The target is a DUF2240 family protein from Halobacteria.

Target sequence: MSDAFDPDELAGVIDLFGALTPTELESALGELAFKRGESVDPDAVTAAVDDAVASYAVVRYRDGDRTLLAPGPAAFPTLPPNAEDLPHILDVPDREIDHNAGVTAVADRLGADAATAIDAGDTAAIRRLLDVTYDVEVWSDAAAVDDIRDRLDTALAGE

Starting binder sequence: PPDIRAIWRAIIEAVQALAQARKDGDEDAIEELEELIEELEEEYEDAKQEREAYKAERRREDRREREGR

Predicted structure:
């Protein structure tokens, strides 16, 4: 089993609570590391979250005054060892995800990432984002990705 | 396409129930939950494969539509 920084494991830990703030996720990972006699590096957690968001395994969205993390369309969540007890250890509430807010955040990010990849002529990014549009389609009927997919396909065919 | 998140949540619930059954020493519940988890994990793996197959077919359909086939 990989470390708690695997994007699918991040998604799995987050999903135990429905959604977590970045600080709450760091606390959760700290508890798992403590069971191993280790500590967690906050900068490493921040980087892993940024990578998971960039790969669409985790979605980051605003909920009032706070930022929440939830499982993203590209995740296949899994649990690191001993994570099943975290809800009994941490004083963190179960949250119901606003799925529509998550869909909006994903669509906005995907539009921006697609524009960037197309402007740069980044063929690898275009192919990766095209694949993500199908993950999003499976993830939610509410997500409107047809226009983004058409732009990515057009850019790829123009090679 | 299968609801991967629903299967995942069922796995989480079953794993947590198994942990409680072990603390309680409830051997019948342990056996039932281990069987349930194995079934759910198989269902989860099948759902992942179905999602990848769905995505592959969708990509082929989109390519055919663009090429006029």
């Amino acid at each position: 089993m990989s470390d708690a920084f695997d994007p699918d494991e991040l998604a799995g830990v987050i999903d135990l609570f429905g959604a977590l703030t970045p600080t709450e996720l760091e606390s959760a990972l700290g508890e798992l590391a403590f069971k191993r006699g280790e500590s967690v590096d906050p900068d490493a957690v921040t980087a892993a979250v940024d990578d998971a968001v960039a790969s669409y395994a985790v979605v980051r969205y605003r909920d009032g005054d706070r930022t929440l993390l939830a499982p993203g369309p590209a995740a296949f969540p899994t649990l690191p060892p001993n994570a099943e007890d975290l809800p009994h250890i941490l004083d963190v509430p179960d949250r119901e995800i606003d799925h529509n807010a998550g869909v909006t955040a994903v669509a906005d990010r995907l539009g921006a990432d697609a524009a960037t990849a197309i402007d740069a002529g980044d063929t690898a990014a275009i192919r990766r984002l095209l694949d993500v549009t199908y993950d999003v389609e499976v993830w939610s009927d509410a997500a409107a990705v047809d226009d983004i997919r058409d732009r990515l396909d057009t850019a790829l065919a123009g090679e | 396409p299968p609801d991967i998140r629903a299967i995942w949540r069922a796995i989480i619930e079953a794993v947590q129930a198994l942990a409680q059954a072990r603390k309680d020493g409830d051997e019948d519940a342990i056996e039932e939950l281990e069987e349930l988890i194995e079934e759910l994990e198989e269902e989860y793996e099948d759902a992942k494969q179905e999602r990848e197959a769905y995505k592959a077919e969708r990509r082929r359909e989109d390519r055919r539509e663009r090429e006029g086939r």

All structures and binding outcomes described here are computational predictions, and none has been measured.

## Round 1: A19G and R22K

The substitutions A19G and R22K alter the binder's first helix, where neither original residue has a lasting contact with the target. Following them, predicted binding is essentially unaltered, and the starting design remains the baseline. The G19 backbone hydrogen-bonds to target H88 and K22 forms a salt bridge with target E84, but these contacts bring no evident benefit.

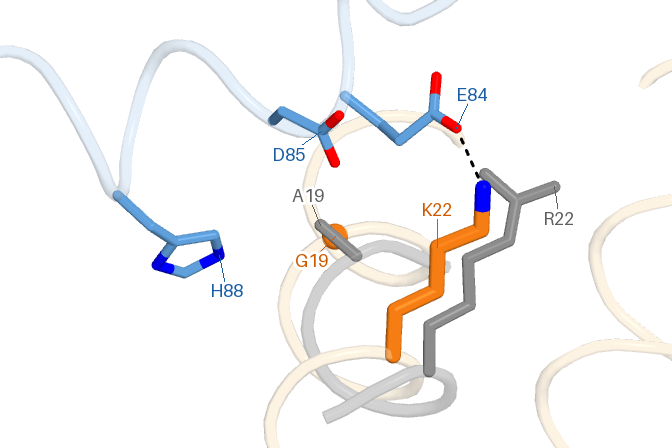
A19G and R22K near target E84, D85 and H88, with the old binder overlaid on the new pose, old side chains in gray, new ones in orange and target residues in blue. These views use one predicted model apiece and draw its polar contacts as dashes; the description keeps to bonds found in a majority of the models.

## Round 2: K55Y and R58N

K55Y and R58N replace basic residues of the second helix. Both lie against target Y134, with K55 forming salt bridges to target D131 and D135, and R58 to E137. With the pair introduced, predicted affinity falls sharply. Y55 hydrogen-bonds to D135 and both new residues still touch Y134, but the salt bridges vanish. This acidic surface probably needs positive charge.

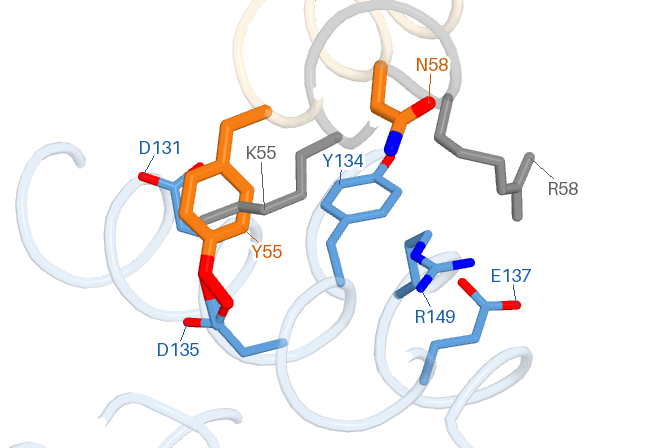
K55Y and R58N with target D131, Y134, D135, E137 and R149.

## Round 3: Y44V and D62H

Y44V removes a hydrogen bond to the backbone of target P77, while D62H replaces a residue hydrogen-bonded to target Y134. The computed effect on binding is a reduction. V44, short and without a hydroxyl, loses contact, and H62 turns to target R149. Either change could be responsible.

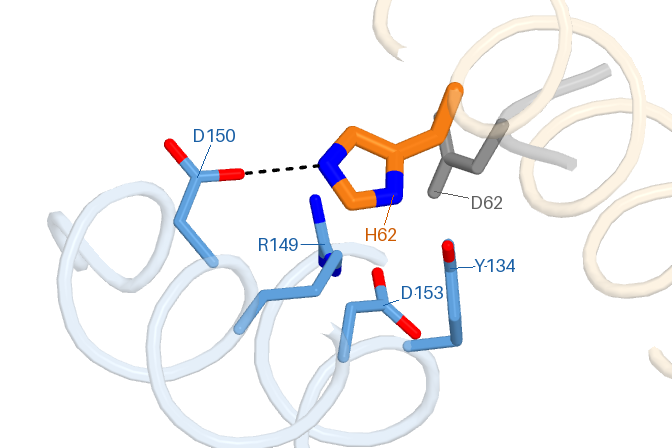
D62H with target Y134, R149, D150 and D153.

## Round 4: Y44E and R66N

Y44E again replaces the partner of target P77, and R66N removes a salt bridge to target D153. With both present, the binder's hold is expected to loosen. E44 makes no persistent contact and N66 only grazes D153. Losing Y44 is common to this round and the previous one, suggesting that its backbone hydrogen bond matters.

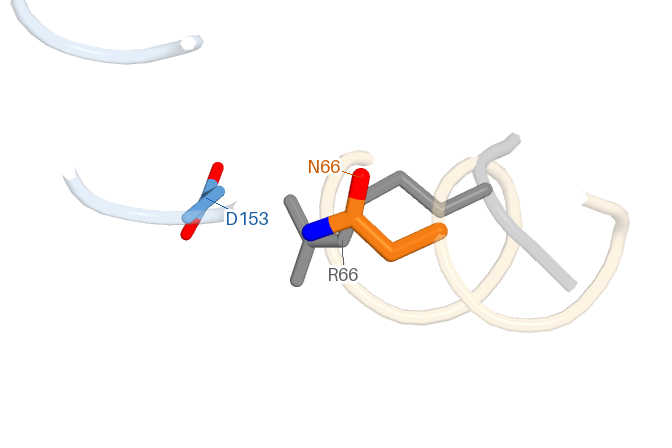
R66N beside target D153.

## Round 5: R58E and R59N

R58E and R59N replace arginines that flank target Y134 and pair with target E137 and D131, respectively. Following these substitutions, modelled binding is reduced. Both new residues still meet Y134, but neither forms a salt bridge. Reversing the charge at position 58, near acidic E137, is a plausible cause.

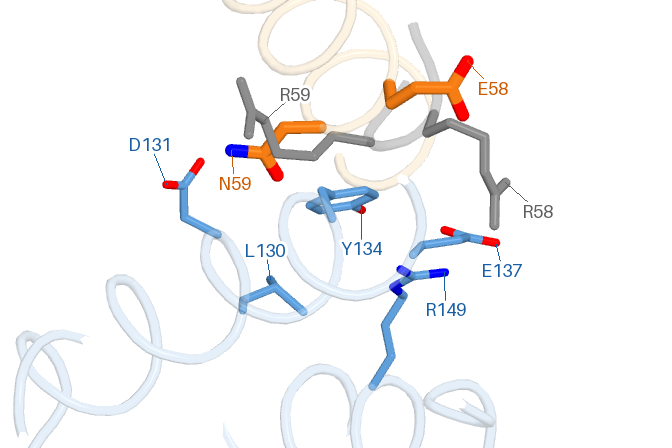
R58E and R59N with target L130, D131, Y134, E137 and R149.

## Round 6: Q16R and E52R

Q16R changes a residue that brushes target L16, E84 and P87, and E52R removes a negative charge near target D135. Predicted affinity holds steady, so the baseline stands. R16 hydrogen-bonds to the target L16 backbone and R52 skims target F76, while binder R51 loses its bond to the target P73 backbone. Gains and losses may cancel.

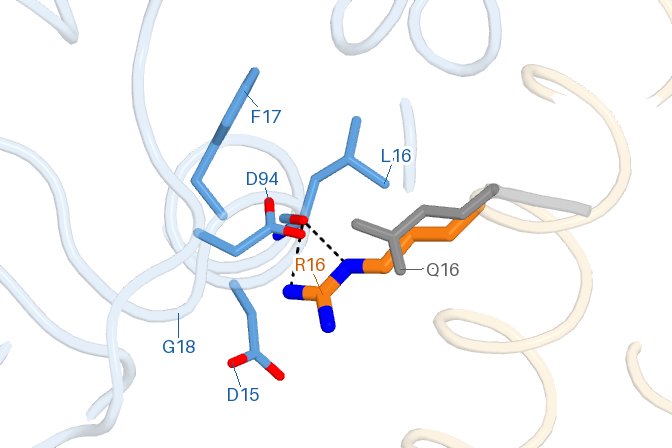
Q16R with target D15, L16, F17, G18 and D94, the old binder overlaid on the new pose.

## Round 7: K23F and R51Y

K23F replaces a lysine in marginal contact with target D85. R51Y replaces an arginine that rests against target F76 and V138, bonds to the P73 backbone and pairs with D135. The predicted effect is an improvement, and this design becomes the baseline.

Y51 retains F76 and V138 and hydrogen-bonds to D135, whereas F23 has no stable partner. An aromatic ring probably suits this partly hydrophobic site, although binder R5 also gains contact with target W139, and binder R22 with target E84.

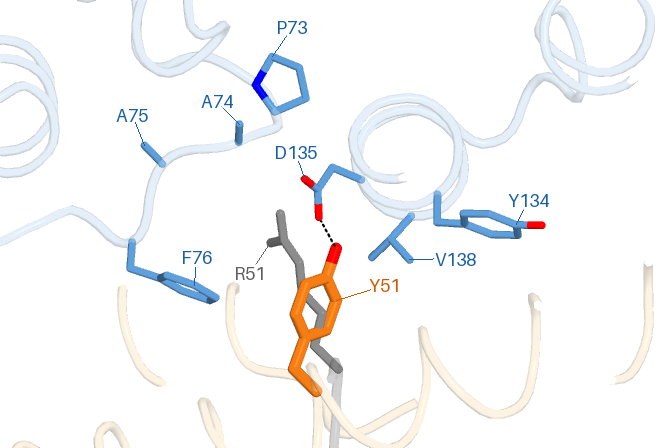
R51Y with target P73, A74, A75, F76, Y134, D135 and V138.

## Round 8: R59K and D62H

R59K and D62H alter neighbours of target Y134, which also form salt bridges with target D131 and R149, respectively. The binder's hold is expected to stay about the same, and neither is kept. K59 preserves the D131 pairing, and H62 hydrogen-bonds to Y134 and target D153. This tolerance of histidine points toward Y44V as the liability in round 3.

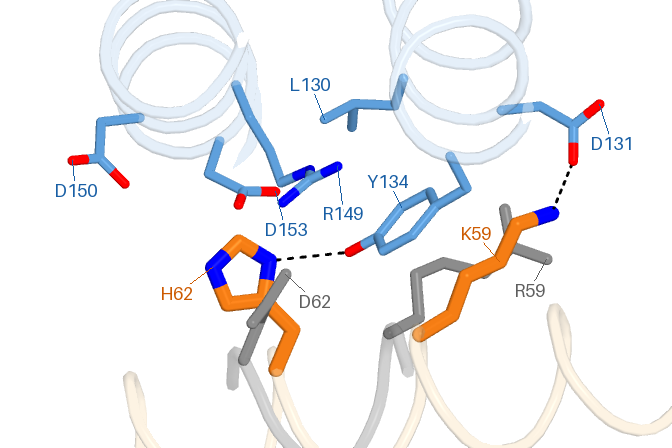
R59K and D62H with target L130, D131, Y134, R149, D150 and D153.

## Round 9: I4L and F23Y

I4L changes a residue lying against target F76, and F23Y one with no regular partner. Following both, predicted binding is unaltered and the baseline is retained. L4 still meets F76 and Y23 remains unengaged, as might be expected of such conservative exchanges.

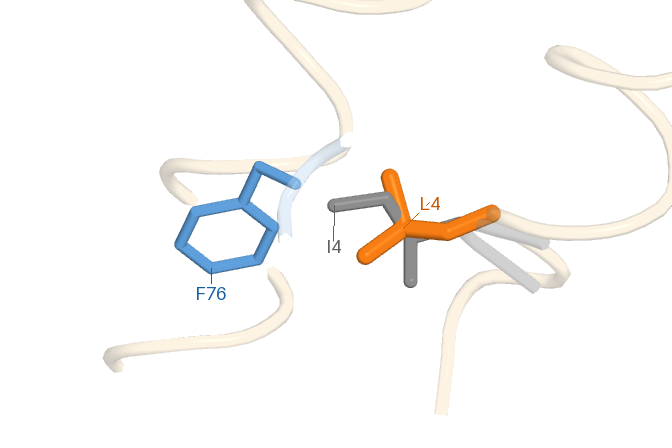
I4L beside target F76.

## Round 10: R9Y and Y51R

R9Y replaces an arginine that has no consistent contact in this baseline, while Y51R reverts the residue touching target F76, V138 and D135. With these introduced, computed affinity falls. Y9 scarcely reaches target D15, and R51 recovers its original interactions. The result supports a preference for tyrosine at 51, though R9Y may share the cost.

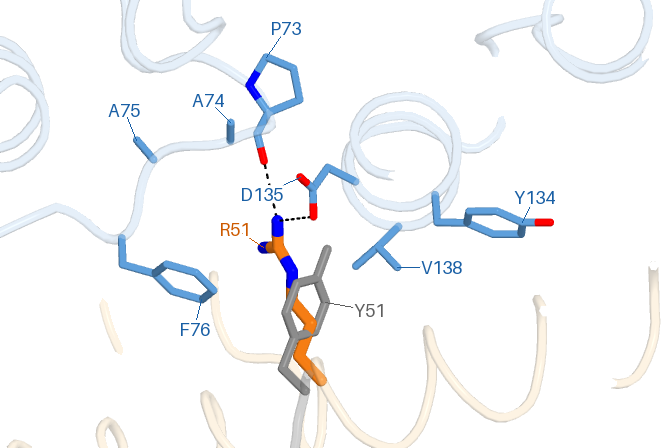
Y51R with target P73, A74, A75, F76, Y134, D135 and V138.

## Round 11: Q16K and R59A

Q16K replaces a glutamine just within reach of target L16. R59A truncates an arginine that contacts target L130 and Y134 and pairs with D131. The modelled effect is an improvement, and both enter the baseline.

K16 lies along target L16 and hydrogen-bonds to its backbone, while A59 keeps only Y134. The lysine may supply the gain, but neither substitution is tested alone. The salt bridge from position 59 appears dispensable, which implicates R58E in round 5.

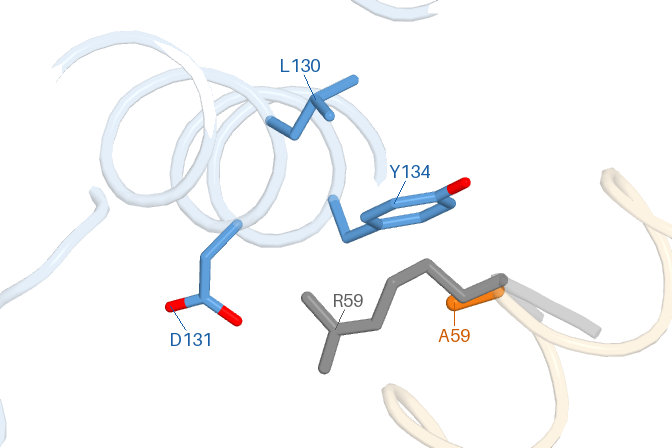
R59A with target L130, D131 and Y134.

## Round 12: A19T and Q20H

A19T changes a residue now touching target E84, and Q20H one at the fringe of target H88. The predicted hold is about the same, and the pair is not adopted. T19 bonds to the E84 backbone and meets H88, while H20 makes no sustained contact. Extra polar contact at this edge seems to add little.

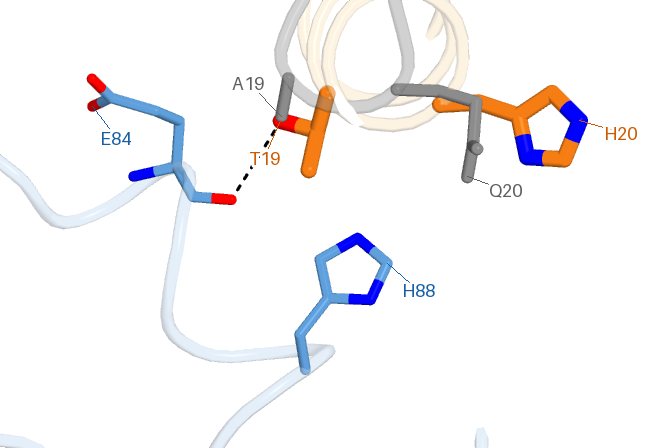
A19T and Q20H with target E84 and H88.

## Round 13: K16M and E52Y

K16M removes the hydrogen bond to target L16, and E52Y removes an acid near target D131. Following these, computed binding is unaltered, leaving the baseline in place. M16 contacts target P87 and Y52 contacts target F76. These hydrophobic contacts may offset the lost bond, so lysine at 16 does not appear essential.

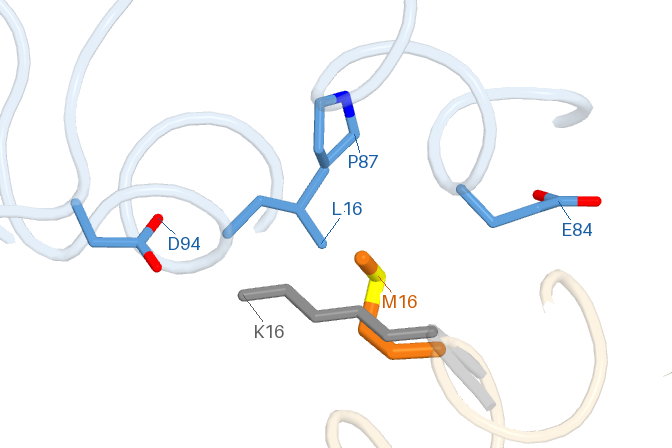
K16M with target L16, E84, P87 and D94.

## Round 14: A19L and R66G

A19L enlarges the residue beside target E84, and R66G deletes salt bridges to target D150 and D153. Predicted affinity holds steady, and neither is carried forward. L19 reaches target H88, while G66 is disengaged. Unless the leucine compensates, R66 contributes little, further implicating Y44E in round 4.

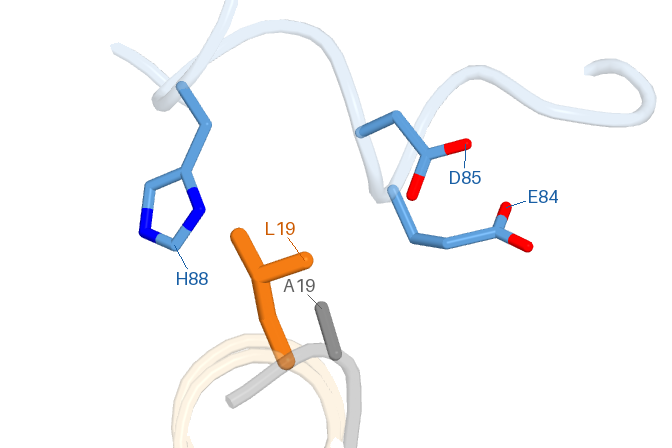
A19L with target E84, D85 and H88.

## Round 15: R5I and K16H

R5I replaces an arginine that touches target W139 and bonds to the P73 backbone, while K16H changes the partner of target L16. The computed effect is neutral, so the baseline is unchanged. I5 only brushes target V138, whereas H16 preserves the L16 backbone bond and adds target P87. Both positions seem fairly permissive.

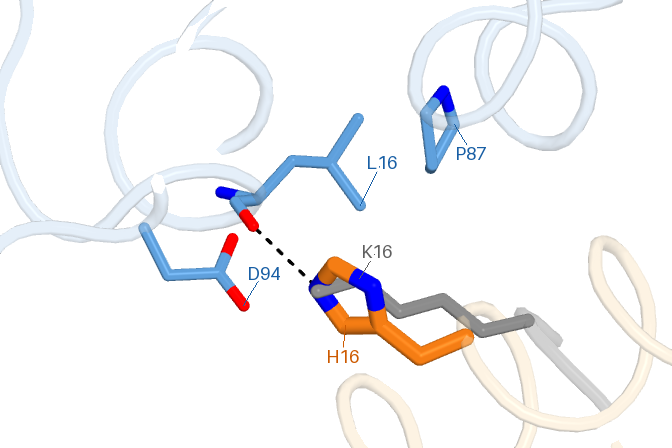
K16H with target L16, P87 and D94.

## Round 16: K16P and K55Q

K16P replaces the lysine bonded to target L16, and K55Q the lysine paired with target D131 and D135. With both present, the binder's hold is predicted to loosen. P16 loses contact, and Q55 keeps just a hydrogen bond to the target Y134 backbone. Proline may distort the first helix, and the lost charge at 55 echoes round 2, so both could contribute.

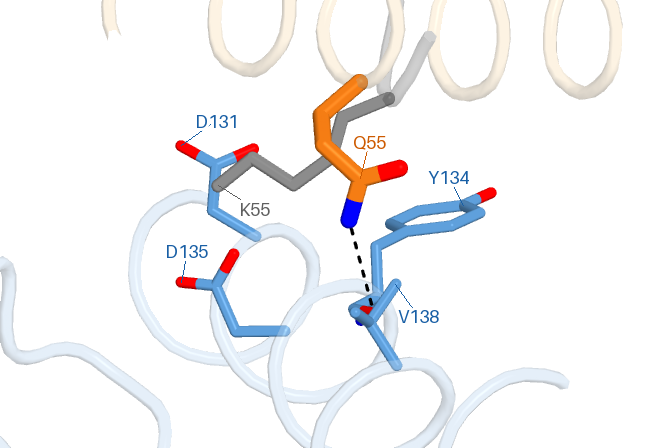
K55Q with target D131, Y134, D135 and V138.

## Round 17: A19G and R22K

A19G and R22K recur, now in a baseline where A19 touches target E84 and R22 forms a salt bridge with it. Following them, predicted binding is enhanced, and both are kept.

K22 retains the salt bridge and also lies against E84, while G19 makes only glancing contact. Binder L18 now meets E84, and binder F23 meets target H88. Glycine may let the helix settle closer, engaging a phenylalanine that was absent in round 1. The same pair thus fares differently on a different background.

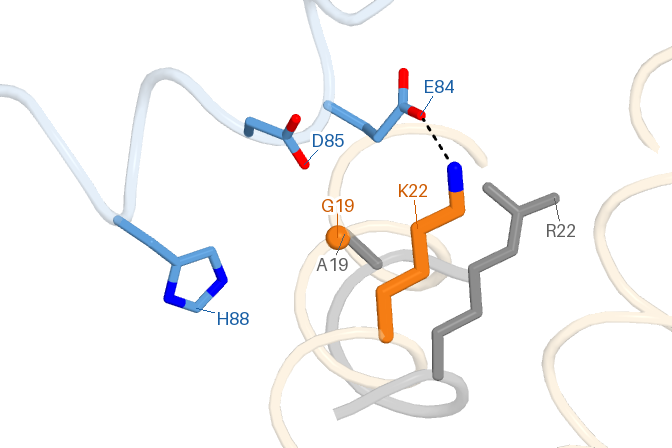
R22K and A19G with target E84, D85 and H88.

## The final design and the target's preferences

The design from round 17 is the best overall, combining Q16K, A19G, R22K, K23F, R51Y and R59A. Its predicted binding is far better than that of the starting design, and its interface is modelled with confidence.

Final binder sequence: PPDIRAIWRAIIEAVKALGQAKFDGDEDAIEELEELIEELEEEYEDAKQEYEAYKAERAREDRREREGR

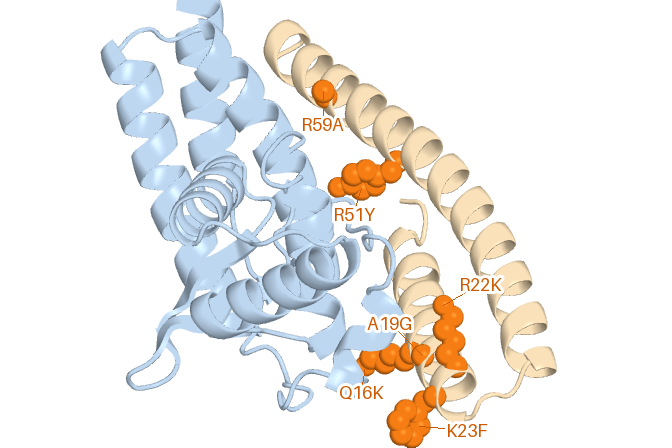
The final complex, with the target in pale blue, the binder in pale orange and side chains that differ from the start as orange spheres.

On the second helix, the predictions favor basic residues at 55 and 58, facing target D131, D135 and E137 around Y134. They also favor tyrosine at 44, reaching the target P77 backbone, and at 51, against target F76 and V138. Alanine suffices at 59, and positions 52, 62 and 66 appear tolerant.

On the first helix, binder W8 sits against target G12 and P77 to L79 and bonds to D15, while binder I12 and V15 add hydrophobic contact, although none of these is varied. Position 16 accepts several side chains, with lysine in the best design. G19 with K22 is favored once the other retained substitutions, including F23, are present beside target E84 and H88.

The predictions argue against removing positive charge at 55 or 58, replacing Y44, returning arginine to 51 or placing proline at 16. Because every round pairs its substitutions, each of these assignments remains an inference.